Designing an antibody Fv against ubiquitin from Sulfolobaceae

Target sequence: MVEVRFKGPLSQFFGASVSVQDCGEVSELLAKLDKGGTLTKEGKIRPGLLVLINGKDWRLHLGPVGLTDIVEVIPVNHGG

Starting heavy and light chains, each numbered sequentially: VH: QVQLVQSGAEVKKPGASVKVSCETSGYTFTFFDISWVRQAPGHGLEWMGWIYPYSGDTNYAQKLQGRVTMTTDTSTSTAYMELRSLRSDDTAVYYCARSAPQTYLLRYWGQGTLVTVSS VL: DIQMTQSPSSVSASVGDRVTITCRASQGISSELAWFQHKPGKAPKLLIYAADNLLSGVPSRFSGSGSGTDFTLTISSLQPEDFATYYCQQSYSDSITFGQGTRLEIK

A model of the two together, with the target as the first chain:
């Protein structure tokens, strides 16, 4: 199970941590978890989110998210 | 695992058209661009264009505008590239390639399709 | 379109040599540069992405550097399997371009 951690206001909406069966690329995984288009639109991660895989920008993680990877989703605006 | 499997080799005469297929598996087909890239004998890699299956949006290389059409069939997770008015210098290996997420980096490639155009 | 110019066009080298290949973009592309290895009869193989990130499973003798317009691929000690043609690809623009290629041949 891949662990997905939501920070700031997202943690209240999605929970602080969610375990997910592997869904391939991180954008596919977030689309599976999404509620009302908060995380993705048309298969793309929305601007205004910092998504980290094992502490690094998700774009530097080419390929599927593995079972031992930790995904963090952090809103990067003023937190409003 | 991500796979892109292309249709078999084609032999065509000048003036004909060719349509190459790229059947994908192991990922969400509509989330990623599919590019087509060719390599003529003795030449480098040449990008031909991409299609985004979610929207059907395309972007074609300037030199191929008017001769190329890229389409998809989401029910079969298959991309197609059609090149019209073939000439001998269209002889090449044609590749499909899937982008990395939200980039134009060509991460995953099909095995290639040889298209030969000769009289 | 962003033009990518590779240098040199070809290199003759021996097993164990250090080889450096450069790629220059006609405009700034930040670090949106990848390197591919291409052998006849095979699909291009991604080696390096985002200028200096080694793809998992690629040998550590391959490295990349650069940002902006000037980028370098280095092979620190050539192996027999490294003789191939190498291409850079910019991923900065939605109009994808490759360098013209650098053919690496055994001496």

All structures and outcomes here are computed predictions, and none has been checked by experiment.

1. What does light Tyr49Trp, a framework swap, do to the starting design? Result: The modelled interface deteriorates sharply. Tyr49 lies against target Leu60 and Leu62 and hydrogen-bonds to the Leu60 backbone, whereas the mutant cannot be placed reliably. Tryptophan is bulkier and lacks the hydroxyl, so it probably cannot reproduce that fit.

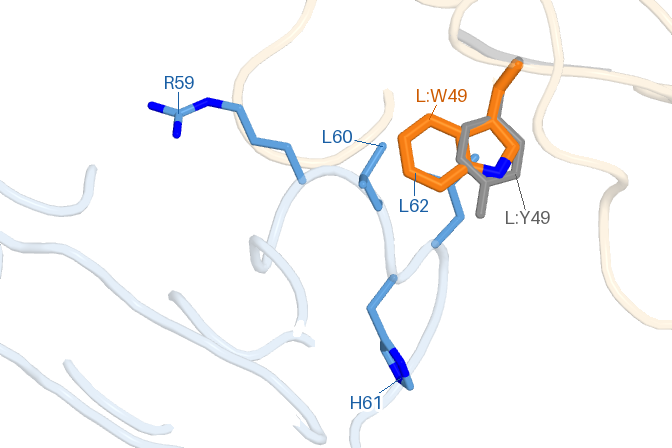
Light Tyr49Trp overlaid on the earlier pose near target Arg59, Leu60, His61 and Leu62, with the old side chain gray, the new one orange and target residues blue. In every panel, a dashed line is a polar contact in that particular model; the description keeps to bonds found in a majority of the models.

2. How does heavy Tyr52Gly fare in CDR-H2? Result: There is a large deterioration in the modelled interface. Tyr52 hydrogen-bonds to the backbone of target Glu42 and rests against Lys44. Glycine has no side chain to do either job, which may explain why no dependable binding arrangement emerges.

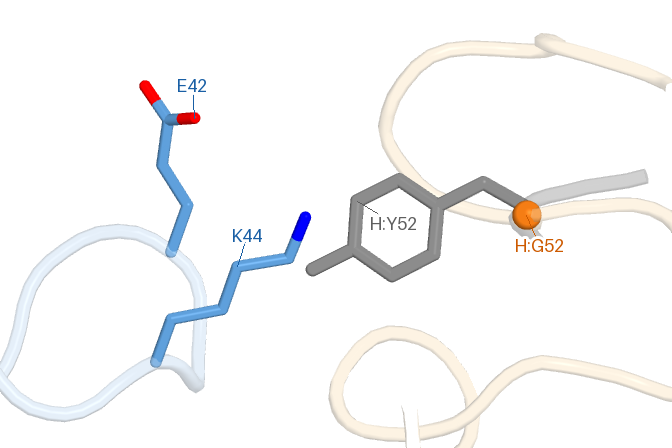
Heavy Tyr52Gly beside target Glu42 and Lys44.

3. What follows from heavy Phe32Leu in CDR-H1? Result: The modelled interface deteriorates. Phe32 contacts target Glu25 and Glu28, and with leucine the binder's position becomes uncertain. A broad ring may cover the carbon stretches of these glutamates better than a smaller, branched side chain.

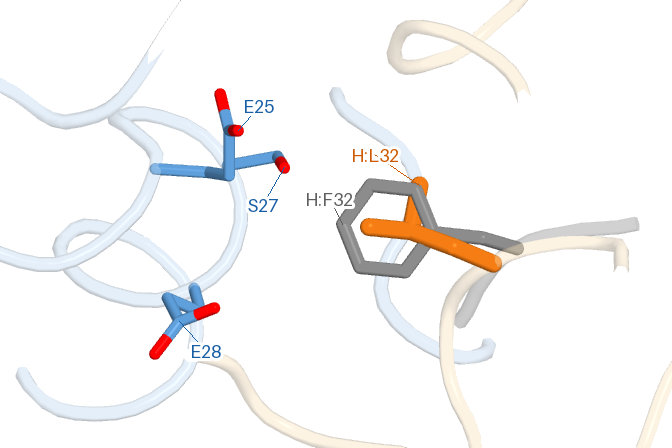
Heavy Phe32Leu with target Glu25, Ser27 and Glu28.

4. What happens with heavy Leu105Ile in CDR-H3? Result: The modelled interface improves, and this mutant becomes the baseline. Both side chains touch target Leu62, a natural hydrophobic partner. Heavy Ala100 now meets Leu62 too, while light Leu55 slips back from it. The different branching may let the loop settle more comfortably around that leucine.

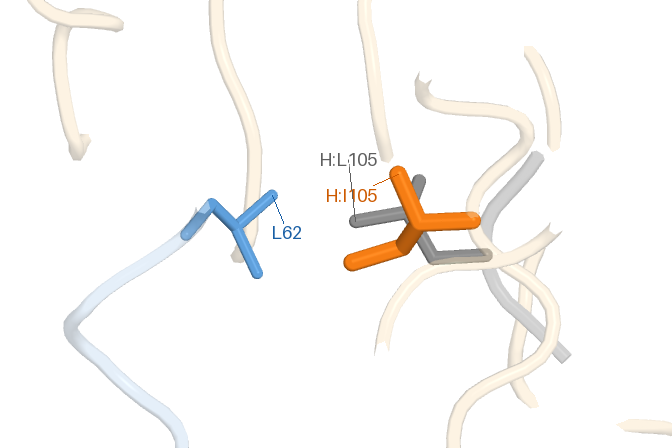
Heavy Leu105Ile next to target Leu62.

5. What is the effect of heavy Thr28Tyr in CDR-H1? Result: The swap makes the modelled interface deteriorate severely. Thr28 sits against Glu28 in a target helix, hydrogen-bonding to it through both backbone and side chain. The mutant has no trustworthy placement, perhaps because tyrosine holds its hydroxyl too far out for this close pairing.

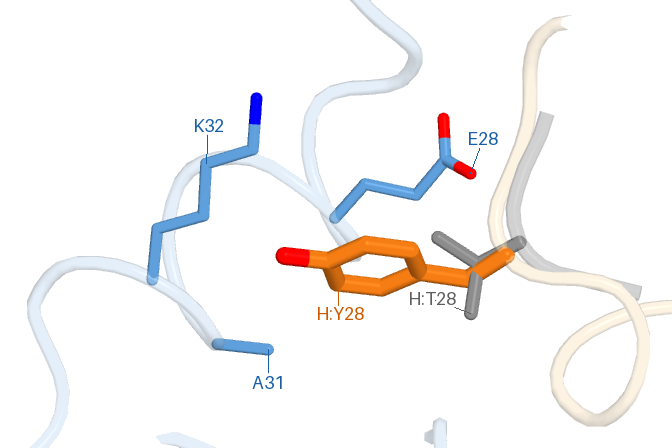
Heavy Thr28Tyr near target Glu28, Ala31 and Lys32.

6. How do heavy Gln102Trp in CDR-H3 and light Leu55Ile in CDR-L2 act together? Result: The modelled interface deteriorates greatly. Gln102 nestles among target Lys44, Ile45 and Trp58 and hydrogen-bonds to the Ile45 backbone, while Leu55 only grazes Leu62. The model finds no convincing complex for the mutant. Crowding by tryptophan is plausible, but the two swaps cannot be judged separately.

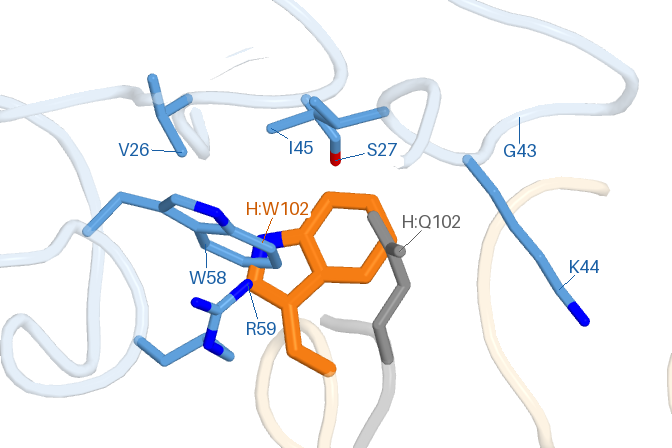
Heavy Gln102Trp overlaid on the earlier pose, with target Val26, Ser27, Gly43, Lys44, Ile45, Trp58 and Arg59.

7. What comes of light Asn53His in CDR-L2? Result: The modelled interface is essentially unchanged, so the baseline keeps asparagine. Asn53 just brushes target Leu60, and the histidine ring makes fuller contact. Extra contact alone evidently need not bring a gain.

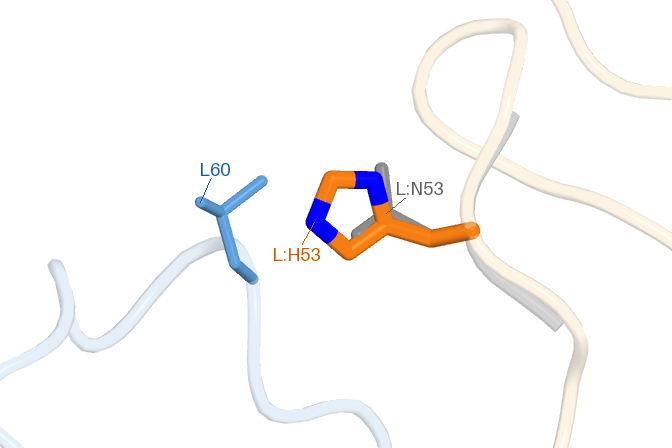
Light Asn53His beside target Leu60.

8. What about heavy Pro101Ser in CDR-H3 with light Leu55Glu? Result: A steep deterioration of the modelled interface follows. Pro101 leans on target Glu25 and Trp58, and Leu55 lies at the edge of Leu62. With both swaps, the binding arrangement is unresolved. Serine offers less surface and glutamate brings charge near a hydrophobic residue, so either could be responsible.

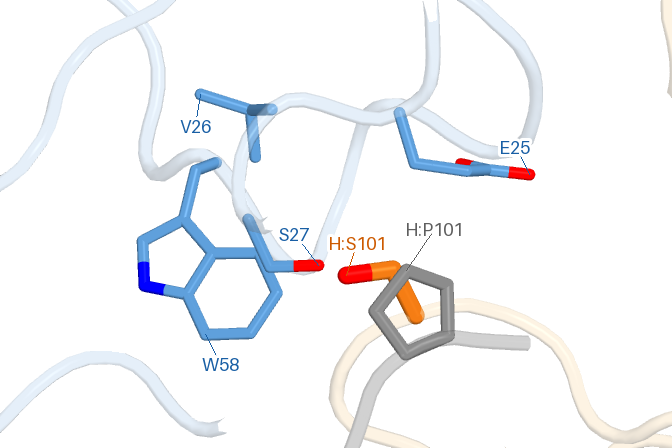
Heavy Pro101Ser overlaid on the earlier pose near target Glu25, Val26, Ser27 and Trp58.

9. How does the design respond to heavy Tyr52Glu plus heavy Arg98Tyr in CDR-H3? Result: The modelled interface deteriorates drastically. The swaps remove the ring that engages target Glu42 and Lys44, along with the charge that lets Arg98 form a salt bridge to target Glu25. No reliable complex is predicted. Both losses could matter, and their shares are unknown.

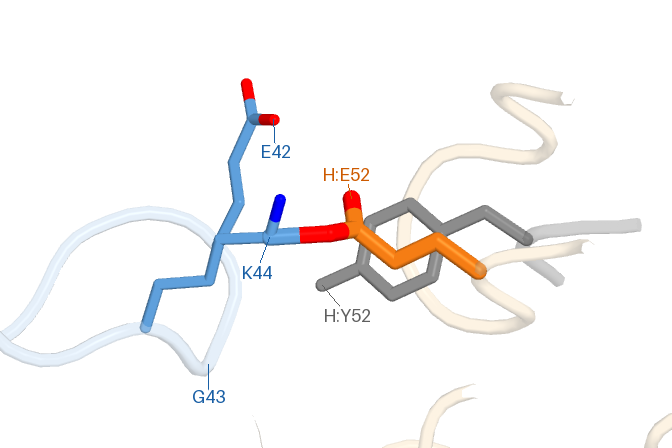
Heavy Tyr52Glu with target Glu42, Gly43 and Lys44.

10. What does heavy Tyr27Ile do in CDR-H1? Result: Here the modelled interface deteriorates by a wide margin. Tyr27 has only marginal contact with target Glu28, yet the mutant cannot be positioned with confidence. The contacts do not explain this, though the ring might support the loop carrying heavy Thr28, Phe31 and Phe32.

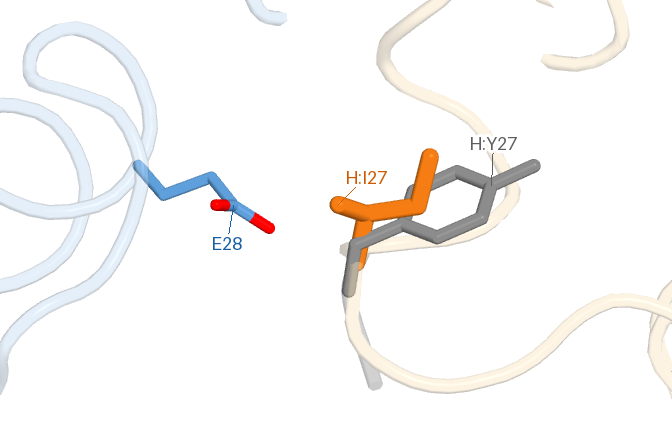
Heavy Tyr27Ile near target Glu28.

11. What happens with heavy Gln102Ala alone? Result: The modelled interface deteriorates sharply, and its geometry becomes uncertain. Alanine is probably too short to fill the space among target Lys44, Ile45 and Trp58, and it has no amide to offer the Ile45 backbone.

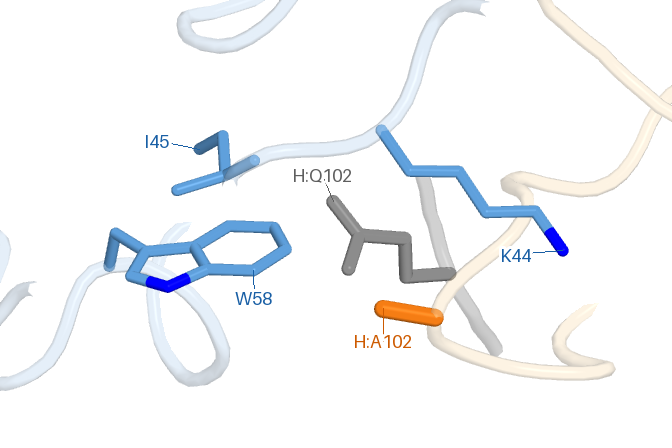
Heavy Gln102Ala overlaid on the earlier pose, with target Lys44, Ile45 and Trp58.

12. And with heavy Gln102Gly? Result: Again the deterioration of the modelled interface is large, with no credible placement. Glycine gives up the same side-chain contacts and may also loosen the loop. Together with alanine, it suggests that this site needs glutamine's reach, its hydrogen bonding or both.

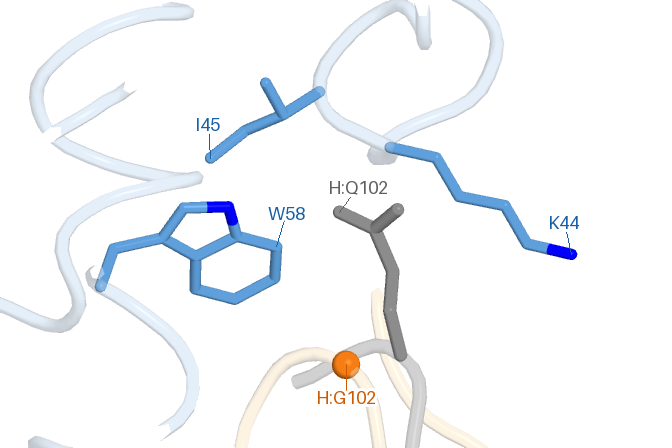
Heavy Gln102Gly overlaid on the earlier pose, with target Lys44, Ile45 and Trp58.

13. How does heavy Tyr108Phe fare at the end of CDR-H3? Result: The modelled interface deteriorates. Tyr108 skims target Glu25, Gly63 and Pro64, while phenylalanine keeps only the faint contact with Glu25. The side chains differ by just a hydroxyl, which seems to help by extending the ring toward the target's loop.

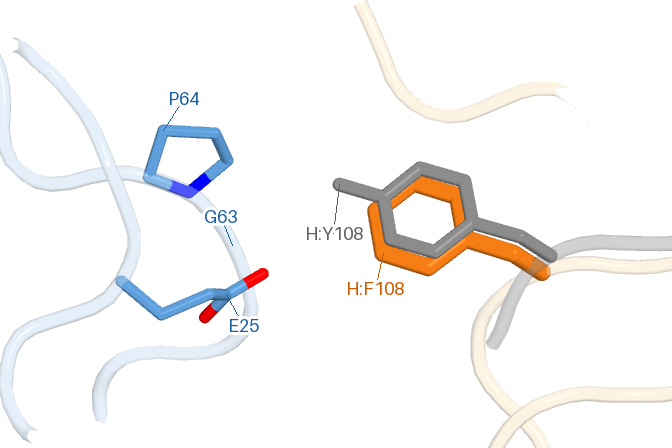
Heavy Tyr108Phe near target Glu25, Gly63 and Pro64.

14. What is the effect of heavy Pro101Asn? Result: This swap improves the modelled interface and joins Ile105 in the baseline. Asparagine keeps proline's contact with target Trp58, trades Glu25 for Ser27, and hydrogen-bonds to the Gly43 backbone. Elsewhere, heavy Tyr54 reaches target Gly43 and heavy Thr103 reaches Arg59, while heavy Ala100 leaves Leu62. The new bond, which proline cannot make, is a likely contributor. Polarity alone may not suffice, although serine was tried here only alongside another swap.

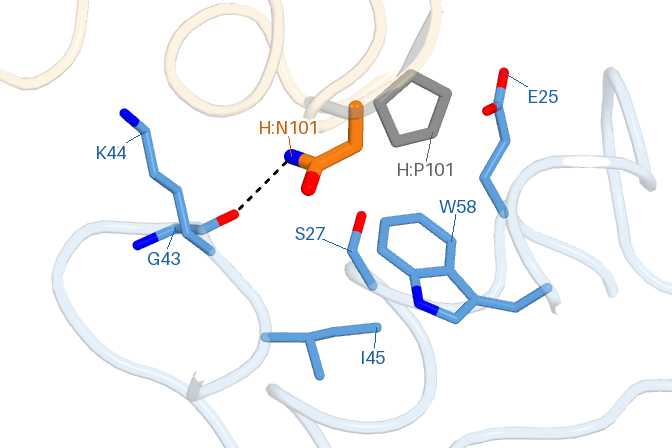
Heavy Pro101Asn among target Glu25, Ser27, Gly43, Lys44, Ile45 and Trp58.

15. What follows from heavy Phe31Trp in CDR-H1 combined with light Tyr49Trp? Result: The modelled interface deteriorates severely, leaving no well-defined complex. In the baseline, Phe31 fits against target Ser27, Glu28, Ala31 and Gly43, and Tyr49 holds Leu60 and Leu62. Light Tyr49Trp was very damaging alone in the first mutant, so it could account for this outcome whatever Trp31 does.

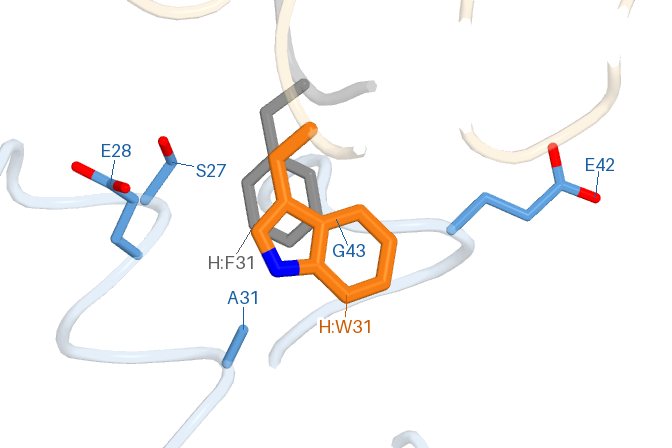
Heavy Phe31Trp with target Ser27, Glu28, Ala31, Glu42 and Gly43.

16. How do heavy Ile105Trp and light Asn53Tyr act together? Result: The modelled interface improves, and both swaps enter the baseline. Where Ile105 rests against target Leu62, tryptophan only lightly touches Arg59 and Leu62. Tyr53 turns asparagine's glancing contact with target Leu60 into a fuller one. An aromatic ring suits a leucine surface, but histidine also reached Leu60 without benefit. The contacts do not clearly explain the gain, and neither swap can be credited alone.

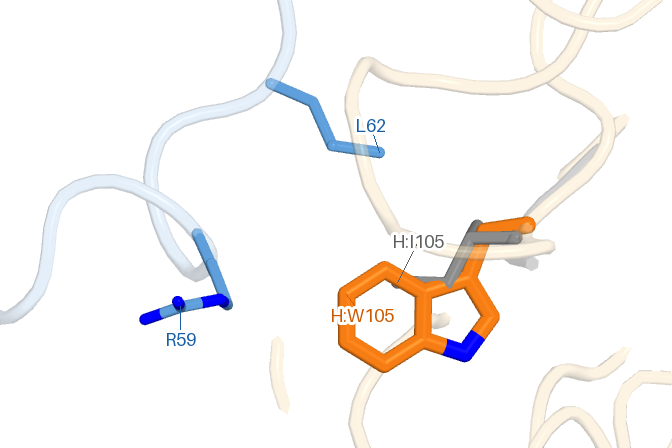
Heavy Ile105Trp beside target Arg59 and Leu62.

17. What comes of heavy Phe31Leu with heavy Tyr52Arg? Result: The modelled interface deteriorates greatly. Leu31 still touches target Glu28 and Gly43 but loses Ser27 and Ala31. Arg52 stays against target Lys44, bringing like charges together, and the hydrogen bond to the Glu42 backbone disappears. Heavy Gln102 gains contact with target Ile45, which does not compensate. Reduced coverage and repulsion may both contribute.

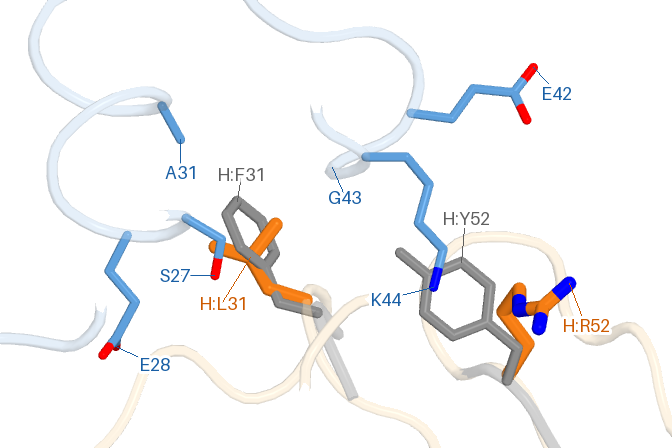
Heavy Phe31Leu and Tyr52Arg with target Ser27, Glu28, Ala31, Glu42, Gly43 and Lys44.

The best design is mutant 16, which differs from the start by heavy Pro101Asn, heavy Leu105Trp and light Asn53Tyr. Its modelled interface is greatly improved over the starting one, though predicted with only moderate confidence.

Final sequences: VH: QVQLVQSGAEVKKPGASVKVSCETSGYTFTFFDISWVRQAPGHGLEWMGWIYPYSGDTNYAQKLQGRVTMTTDTSTSTAYMELRSLRSDDTAVYYCARSANQTYWLRYWGQGTLVTVSS VL: DIQMTQSPSSVSASVGDRVTITCRASQGISSELAWFQHKPGKAPKLLIYAADYLLSGVPSRFSGSGSGTDFTLTISSLQPEDFATYYCQQSYSDSITFGQGTRLEIK

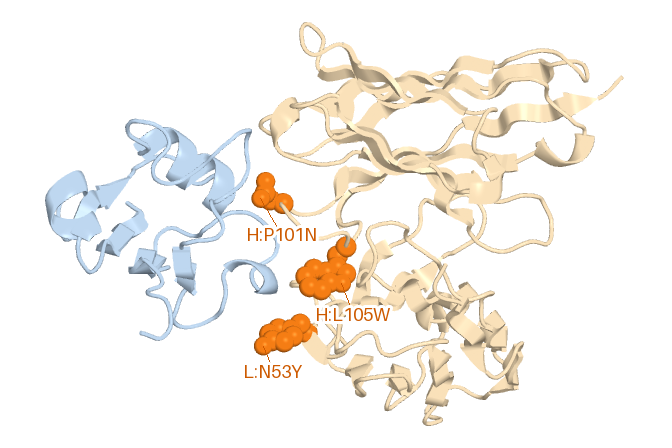
The whole final complex, with the target pale blue, the binder pale orange and side chains that differ from the start shown as orange spheres.

What does this target want from a binder? Around target Glu25 and the helix bearing Glu28, the predictions favor a small hydrogen-bonding threonine at heavy 28 and phenylalanine at heavy 32. The best design also keeps heavy Phe31 and the salt bridge from heavy Arg98, though these were changed only in pairs. Along target Glu42 to Ile45, the predictions favor side chains that hydrogen-bond to the backbone: heavy Tyr52, Asn101 and Gln102, the last two also touching Trp58. At target Leu60 and Leu62, they favor light Tyr49, with light Leu55 alongside and heavy Trp105 and light Tyr53 adopted together.

The predictions argue against stripping the side chain from heavy 52 or 102, enlarging heavy 28 or light 49, and, less certainly, placing positive charge beside target Lys44. They also favor keeping heavy Tyr27 and Tyr108, which matter more than their faint contacts suggest.